Side chains at the interface of a nanobody and a GIY-YIG domain

The target is a GIY-YIG domain-containing protein from the Patescibacteria group.

Target sequence: MFYVYALISLKNKRLYIGYTNDLRRRVKEHNTNGSIYTSKNKPYKLIYYEAFIEKLDATKQEKFYKSGYGREVLNGKIENSLRNLRA

Starting nanobody, numbered sequentially rather than by an antibody scheme: EVKLVESGGGLVQPGGSLRLSCAASGFTFSSASLAWYRQTPGKQRDLVADIDFLILRIYGDSVKGRFTISRDNTKNTVYLQMNSLKPEDTAVYYCTAMELRGGGLHGLRNSWGQGTQVTVSS

This is the structural model for those sequences.
Amino acid sequence: MFYVYALISLKNKRLYIGYTNDLRRRVKEHNTNGSIYTSKNKPYKLIYYEAFIEKLDATKQEKFYKSGYGREVLNGKIENSLRNLRA
Amino acid sequence: EVKLVESGGGLVQPGGSLRLSCAASGFTFSSASLAWYRQTPGKQRDLVADIDFLILRIYGDSVKGRFTISRDNTKNTVYLQMNSLKPEDTAVYYCTAMELRGGGLHGLRNSWGQGTQVTVSS
């Protein structure tokens, strides 16, 4: 299984979008200085993911969510999570 | 109907221990993110501990090394083991949940319990 996922930093409340074939390991790395891009703003909470059988479907979806329009679509899907965690 | 019931609070001396429990029903517990928050009068609720459906744990800075969150999916229960208690840990402790649905975490109606009082004093 291949995953596209969204984390929120509990420190600065910003989203991080990523891709992995091992969701549990990757989220743990973000919280343990195993990721250069996210280690400064830990802890991170997993708030959304999508699972795909095919790698290319997952990477296509990650690219979409990193676009301006795609981010708006994602924000709509997780609107309640963002409101609850950013309050 | 979503229901969260906290228990296990009480009066304890500094350095003591308590174990809080939160019994949950009305949602799919095994796919939920569970957390403990605490609140003192006139202040906002502070994150104490969070455990997600992947069994990844997050702790507030003031409780790291003293508190342990755990979950038992067979009993639909989340626990908070509190050791080395200090007067500043005095608060009402609340259990809360978010359910994983359609790939995302969603707030639940009535997602907060009524709370359990913890008092740490000499």

Every structure here is a model, and every verdict on binding is a prediction drawn from a modelled interface rather than a measurement.

The Leu100Met mutant is set against the starting design, and its predicted binding is superior. The start has no reliable placement on the target, whereas the mutant rests Met100, in CDR3, against Tyr49 on a target strand. Flexible, unbranched methionine may fit the aromatic ring more easily than leucine. This mutant becomes the incumbent, the best design so far and the base for further edits.

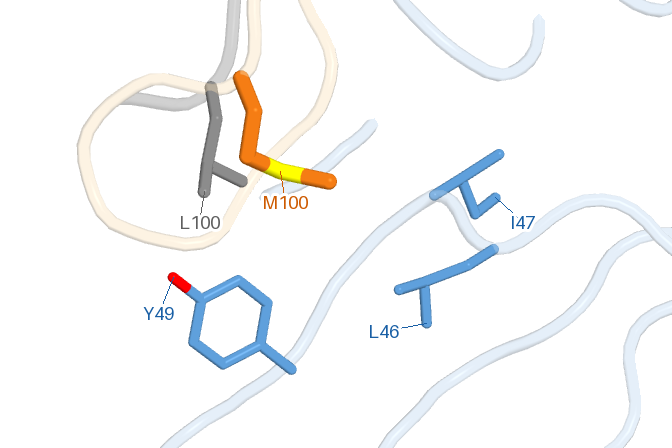
Leu100Met beside target Leu46, Ile47 and Tyr49, with the old side chain gray, the new one orange and target residues blue. Here and below, any dashes link polar atoms that lie close in one sampled model; the text follows the consensus of the predictions, so the two can differ.

If the binder is given Leu105Ile, it is expected to bind worse. Leu105 in CDR3 lies against target Lys45 and Ile47, and its backbone hydrogen-bonds to the Ile47 backbone and to target Ser81. With isoleucine, no dependable binding arrangement emerges. A branch on the beta carbon, next to the main chain, may disturb this close pairing. Leucine stays.

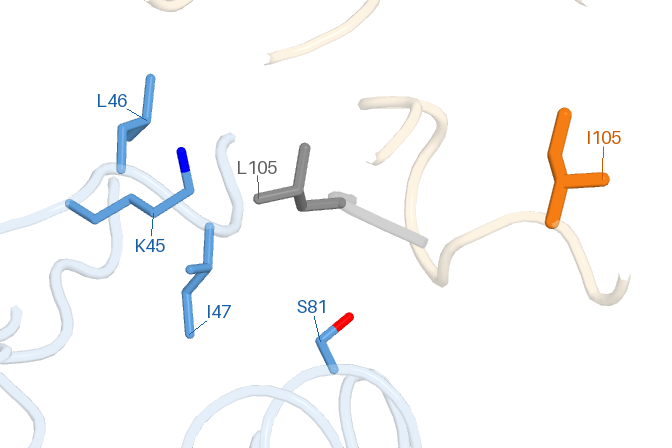
Leu105Ile overlaid on the incumbent's pose, near target Lys45, Ile47 and Ser81.

A change is made to the binder, Gly104Ile, and the predicted outcome is a large improvement. The glycine only grazes target Ile47 and Tyr48. Isoleucine reaches both Tyr48 on the strand and Ile78 on a target helix, and binder Phe53 gains contact with target Leu46. The gain probably comes from burying a hydrophobic patch that glycine leaves uncovered. This is the new incumbent.

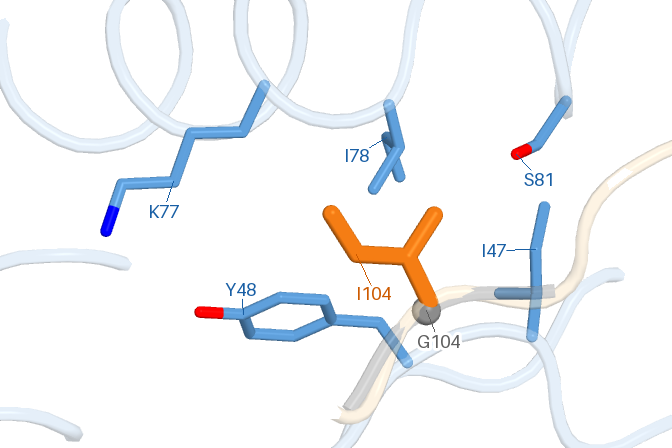
Gly104Ile among target Ile47, Tyr48, Lys77, Ile78 and Ser81.

If Asp52Glu + Leu56Phe + Leu105Lys is tested, it should come out far behind the incumbent. In CDR2, Asp52 brushes target Leu46, and Leu56 leans on the target helix at Arg24, Val27 and Lys28. The mutant cannot be placed with confidence. Lysine at binder position 105 would bring a like charge near target Lys45, a plausible problem, but the edits cannot be judged separately. None is kept.

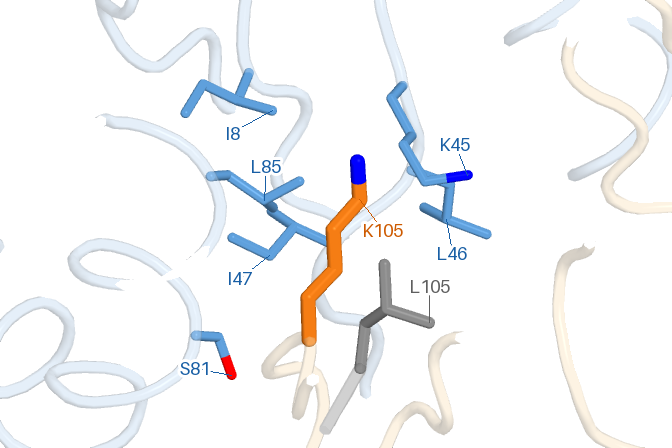
Leu105Lys overlaid on the incumbent's pose, near target Lys45, Ile47, Ser81 and Leu85.

Upon Leu54Tyr, the complex is predicted to form far less readily. Leu54 in CDR2 nestles against target Leu23 and Arg24, and its backbone hydrogen-bonds to Arg24. Tyrosine keeps the Arg24 contacts but loses Leu23. Binder Leu56 also parts from target Arg24, and binder Ile58 from target Leu10 and Lys45, suggesting that the ring displaces the loop. The incumbent stands.

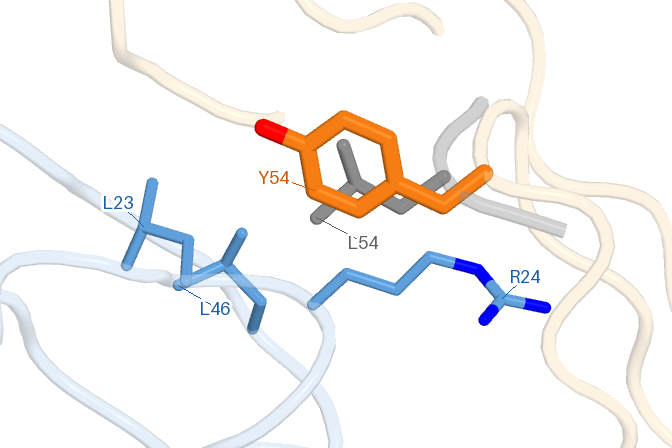
Leu54Tyr with target Leu23, Arg24 and Leu46.

For this binder, Ile55Tyr is predicted to be roughly neutral. Ile55 in CDR2 only skims target Arg24, and tyrosine finds no lasting partner, so this side chain seems to contribute little. The edit is not adopted.

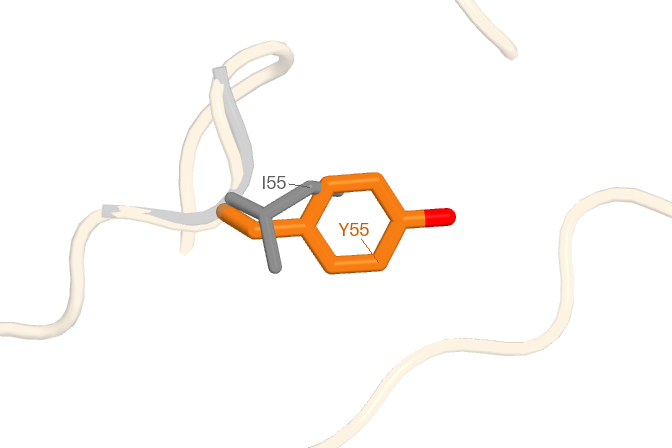
Ile55Tyr, with no target residue close enough to draw.

The Gly103Ala mutant is compared with the incumbent, and its computed binding is far inferior. Gly103 in CDR3 makes a main-chain hydrogen bond with the backbone of target Tyr49. Alanine preserves it and adds packing against that tyrosine, so the contacts do not explain the loss. Perhaps the loop needs a conformation that glycine adopts more easily. Glycine stays.

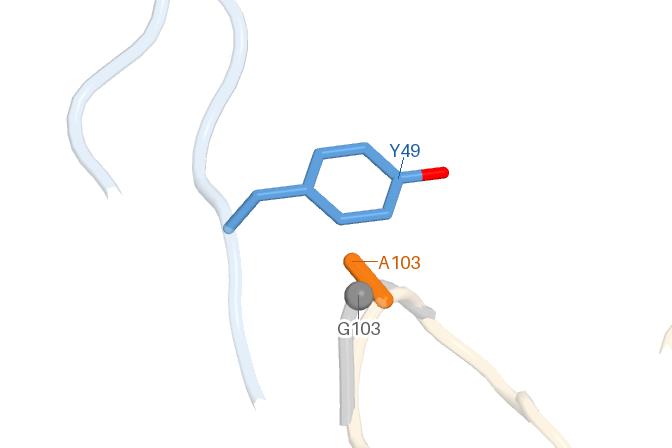
Gly103Ala next to target Tyr49.

Given Ala32Gly + Ile55Gly + Leu56Val, the binder is expected to bind better. Position 32 in CDR1 has no persistent target contact before or after, and position 55 remains at the fringe of target Arg24. Val56 holds target Val27 and Lys28 but gives up Arg24, while binder Ile58 loses target Leu10. These contacts offer no clear reason for the gain. Smaller residues may let the loops settle more comfortably, but no single edit can be credited. All three enter the incumbent.

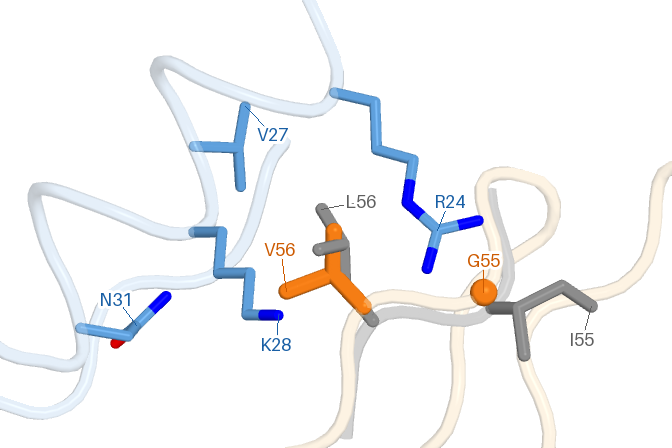
Leu56Val and Ile55Gly beside target Arg24, Val27, Lys28 and Asn31.

The edit Gly107Gln is made, and the predicted outcome is essentially no change. Glycine at this CDR3 position scarcely reaches target Asn84, whereas glutamine lies against it. The added contact may only repay the cost of ordering a flexible polar side chain. The incumbent is unchanged.

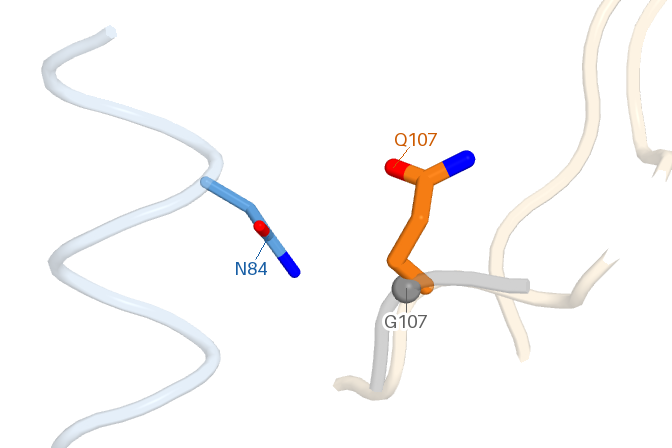
Gly107Gln next to target Asn84.

If Leu54Tyr + Met100Arg + Gly103Asn is tested, it should fall far behind the incumbent. Tyr54 trades target Leu23 for Leu46. Arg100 replaces methionine's packing against target Leu46 and Tyr49 with a hydrogen bond to the Leu46 backbone. Asn103 keeps its main-chain bond to Tyr49 and adds hydrogen bonding and packing there. Elsewhere, binder Asp50 and Met98 gain packing contacts, while Phe53, Val56 and Ile58 lose some. Lost hydrophobic contact may outweigh the new polar bonds, although Leu54Tyr alone is already very costly in an earlier background. All three edits are dropped.

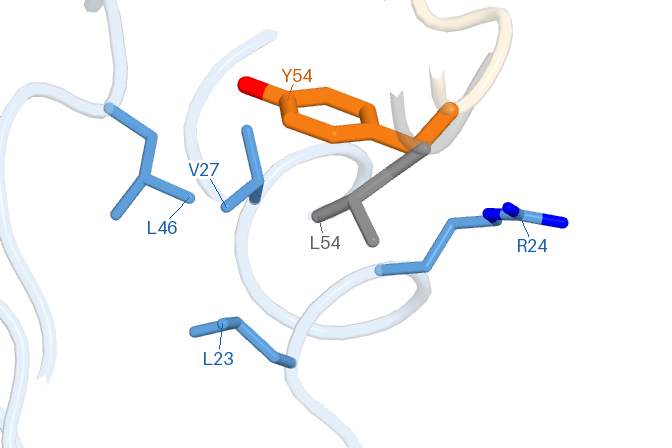
Leu54Tyr in the triple mutant, with target Leu23, Arg24, Val27 and Leu46.

Upon Asp50Asn, the complex is predicted to form about as readily. The salt bridge from this CDR2 residue to target Lys45 becomes a hydrogen bond. Binder Ser33 and Ile58 let go of that lysine, and Ile58 picks up target Asn31. A neutral polar partner apparently serves Lys45 about as well as a charged one. The incumbent keeps aspartate.

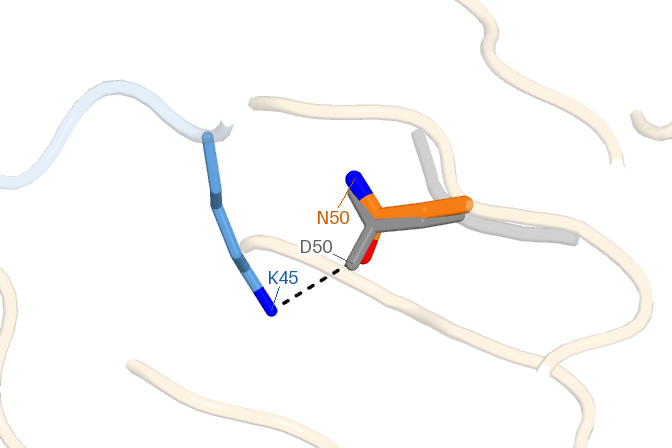
Asp50Asn next to target Lys45.

For this binder, Met98Tyr is predicted to hinder binding. Either residue at this CDR3 position touches Leu85 on a target helix, but with tyrosine, binder Phe53 loses target Tyr49. The rigid ring may shift the neighboring loops. Methionine is retained.

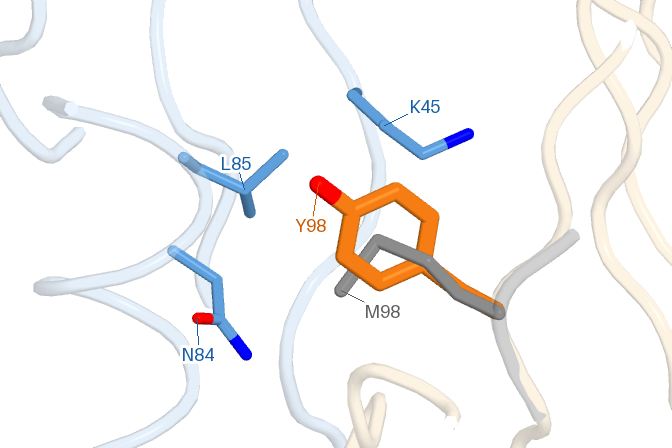
Met98Tyr with target Lys45, Asn84 and Leu85.

The Leu105Val mutant is set against the incumbent, and its predicted binding is far inferior. Valine preserves the backbone hydrogen bonds to target Ile47 and Ser81 and still touches Ile47, but no longer reaches target Lys45. Since isoleucine also does worse here, the site seems to favor leucine's shape, with its branch farther from the backbone, over hydrophobicity alone. Leucine stays.

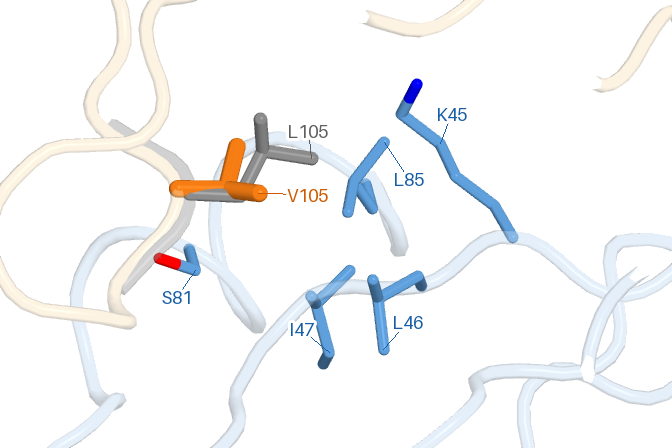
Leu105Val among target Lys45, Ile47, Ser81 and Leu85.

If the binder receives Ser33Pro + Asp50Pro + His106Gln, it is expected to bind far worse. Ser33 in CDR1 and Asp50 both engage target Lys45, while His106 in CDR3 hardly meets target Ser81. The mutant has no convincing docked position. The prolines remove the lysine's polar partners and may distort the nanobody backbone, though the individual effects are unresolved. The incumbent stands.

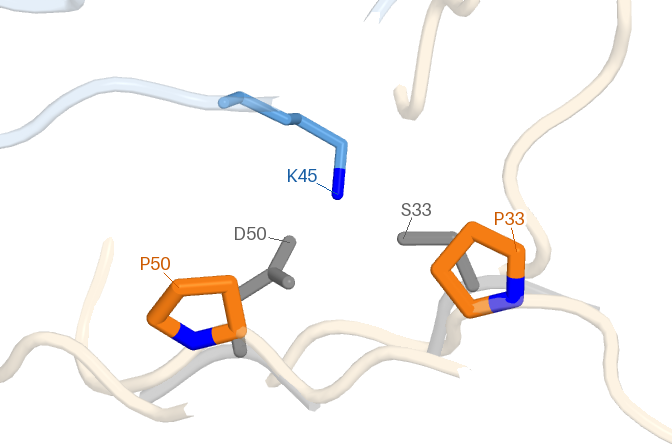
Asp50Pro and Ser33Pro overlaid on the incumbent's pose, near target Lys45.

The binder is changed by Leu54Trp, and the predicted outcome is a decline. Tryptophan retains the contacts with target Leu23 and Arg24 and adds Leu46, but binder Phe53 loses target Tyr49 and binder Val56 loses target Val27. As with tyrosine, a bulky ring here seems to fit at its neighbors' expense. The edit is set aside.

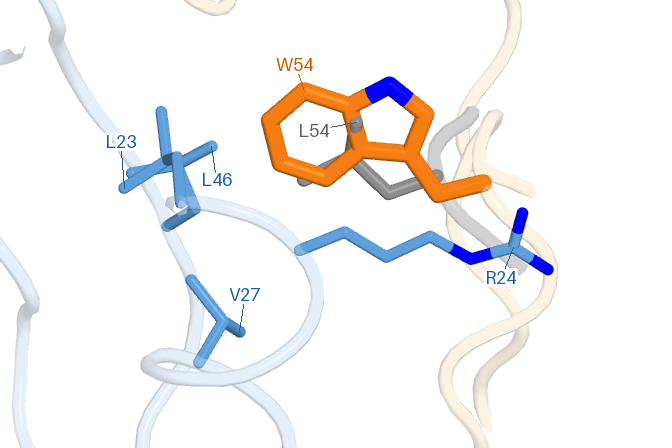
Leu54Trp with target Leu23, Arg24, Val27 and Leu46.

If Gly107Ser is tested, it should come out about level with the incumbent. Serine turns a glancing contact with target Asn84 into packing and a hydrogen bond. That bond may simply replace one to water, and, as with glutamine, more contact brings no clear benefit. Glycine remains.

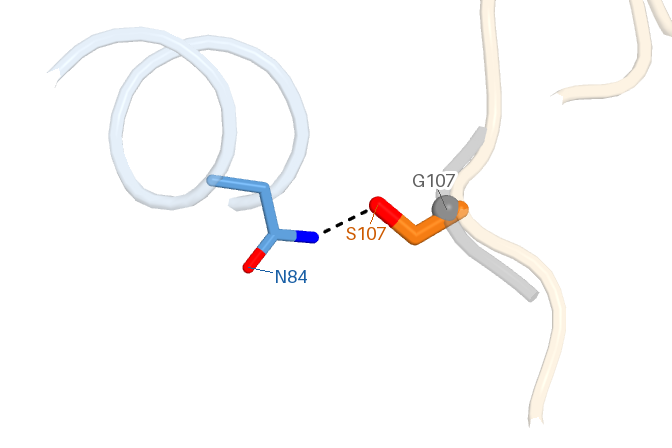
Gly107Ser next to target Asn84.

Upon Gly103Val, the complex is predicted to form far less readily. Valine keeps the backbone bond to target Tyr49 and adds packing against Tyr48 and Tyr49, but binder Phe53 loses Tyr49 and binder Met100 loses target Leu46. Together with the alanine result, this suggests that even a small side chain here strains the loop or crowds the interface. The edit is not kept.

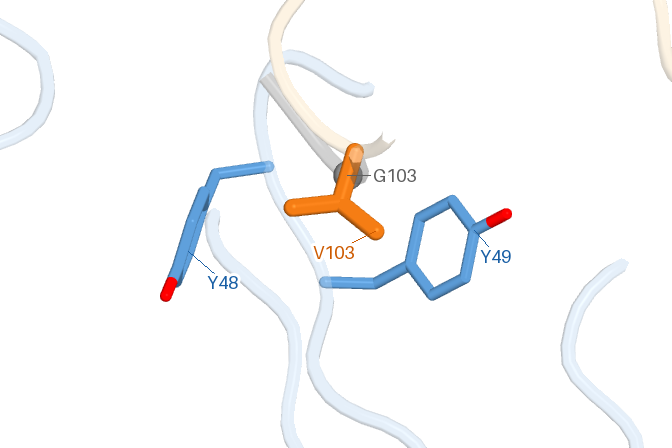
Gly103Val with target Tyr48 and Tyr49.

For this binder, Asp52Asn + Ile104Val + Gly107Pro is predicted to hinder binding greatly. Asp52 and Gly107 make only marginal contacts, whereas Ile104 spans target Tyr48 and Ile78. No trustworthy complex emerges for the mutant. Valine may underfill that patch and proline may bend CDR3, but no edit is isolated. The incumbent holds.

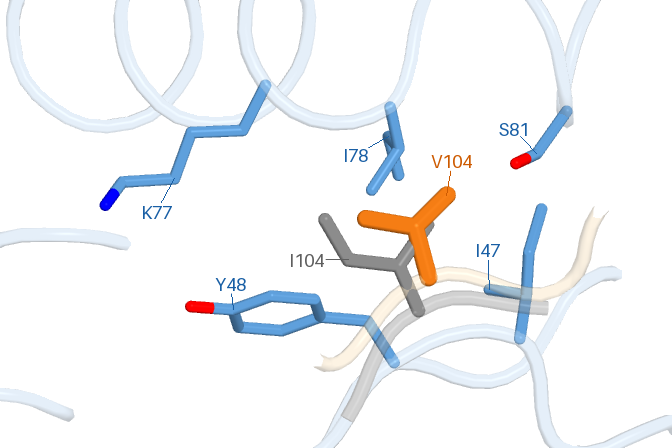
Ile104Val overlaid on the incumbent's pose, near target Ile47, Tyr48 and Ile78.

The best design overall carries Ala32Gly + Ile55Gly + Leu56Val + Leu100Met + Gly104Ile. Its interface is modelled with confidence, and its predicted binding is far better than that of the start.

Final sequence: EVKLVESGGGLVQPGGSLRLSCAASGFTFSSGSLAWYRQTPGKQRDLVADIDFLGVRIYGDSVKGRFTISRDNTKNTVYLQMNSLKPEDTAVYYCTAMEMRGGILHGLRNSWGQGTQVTVSS

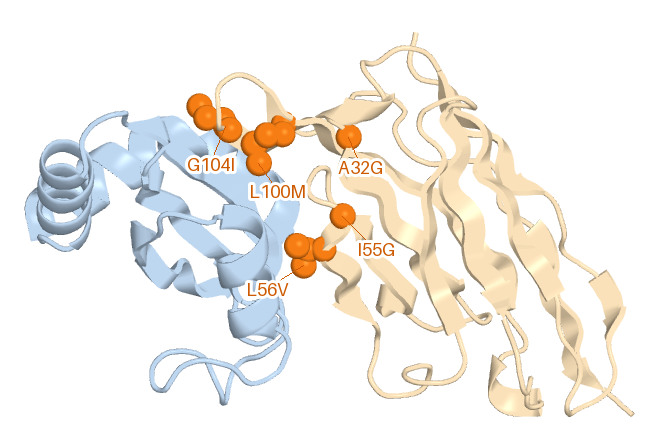
The whole final complex, with the target pale blue, the binder pale orange and side chains that differ from the start as orange spheres.

The predictions favor a binder whose CDR3 pairs, backbone to backbone, with the target strand at Ile47 and Tyr49 and covers the nonpolar surface around it. That calls for glycine at binder position 103, leucine at 105, and a hydrophobic residue such as isoleucine at 104 to span target Tyr48 and Ile78. Flexible methionines suit position 100, against target Leu46 and Tyr49, and position 98, against target Leu85.

In CDR2, the favored design sets Phe53 against target Leu46 and Tyr49, and Ile58 against target Pro43 and Lys45. Moderate aliphatic side chains, Leu54 and Val56, meet the target helix from Leu23 to Lys28. Binder Ser33 and Asp50 give target Lys45 polar partners, though the negative charge appears optional.

The predictions disfavor aromatic rings at binder positions 54 and 98, side chains at 103 and beta branching at 105. Prolines, and positive charges at 100 or 105, are suspect too, but appear only alongside other edits. Positions 55 and 107 tolerate the single edits tried, and extra contact with target Asn84 from position 107 earns no predicted gain.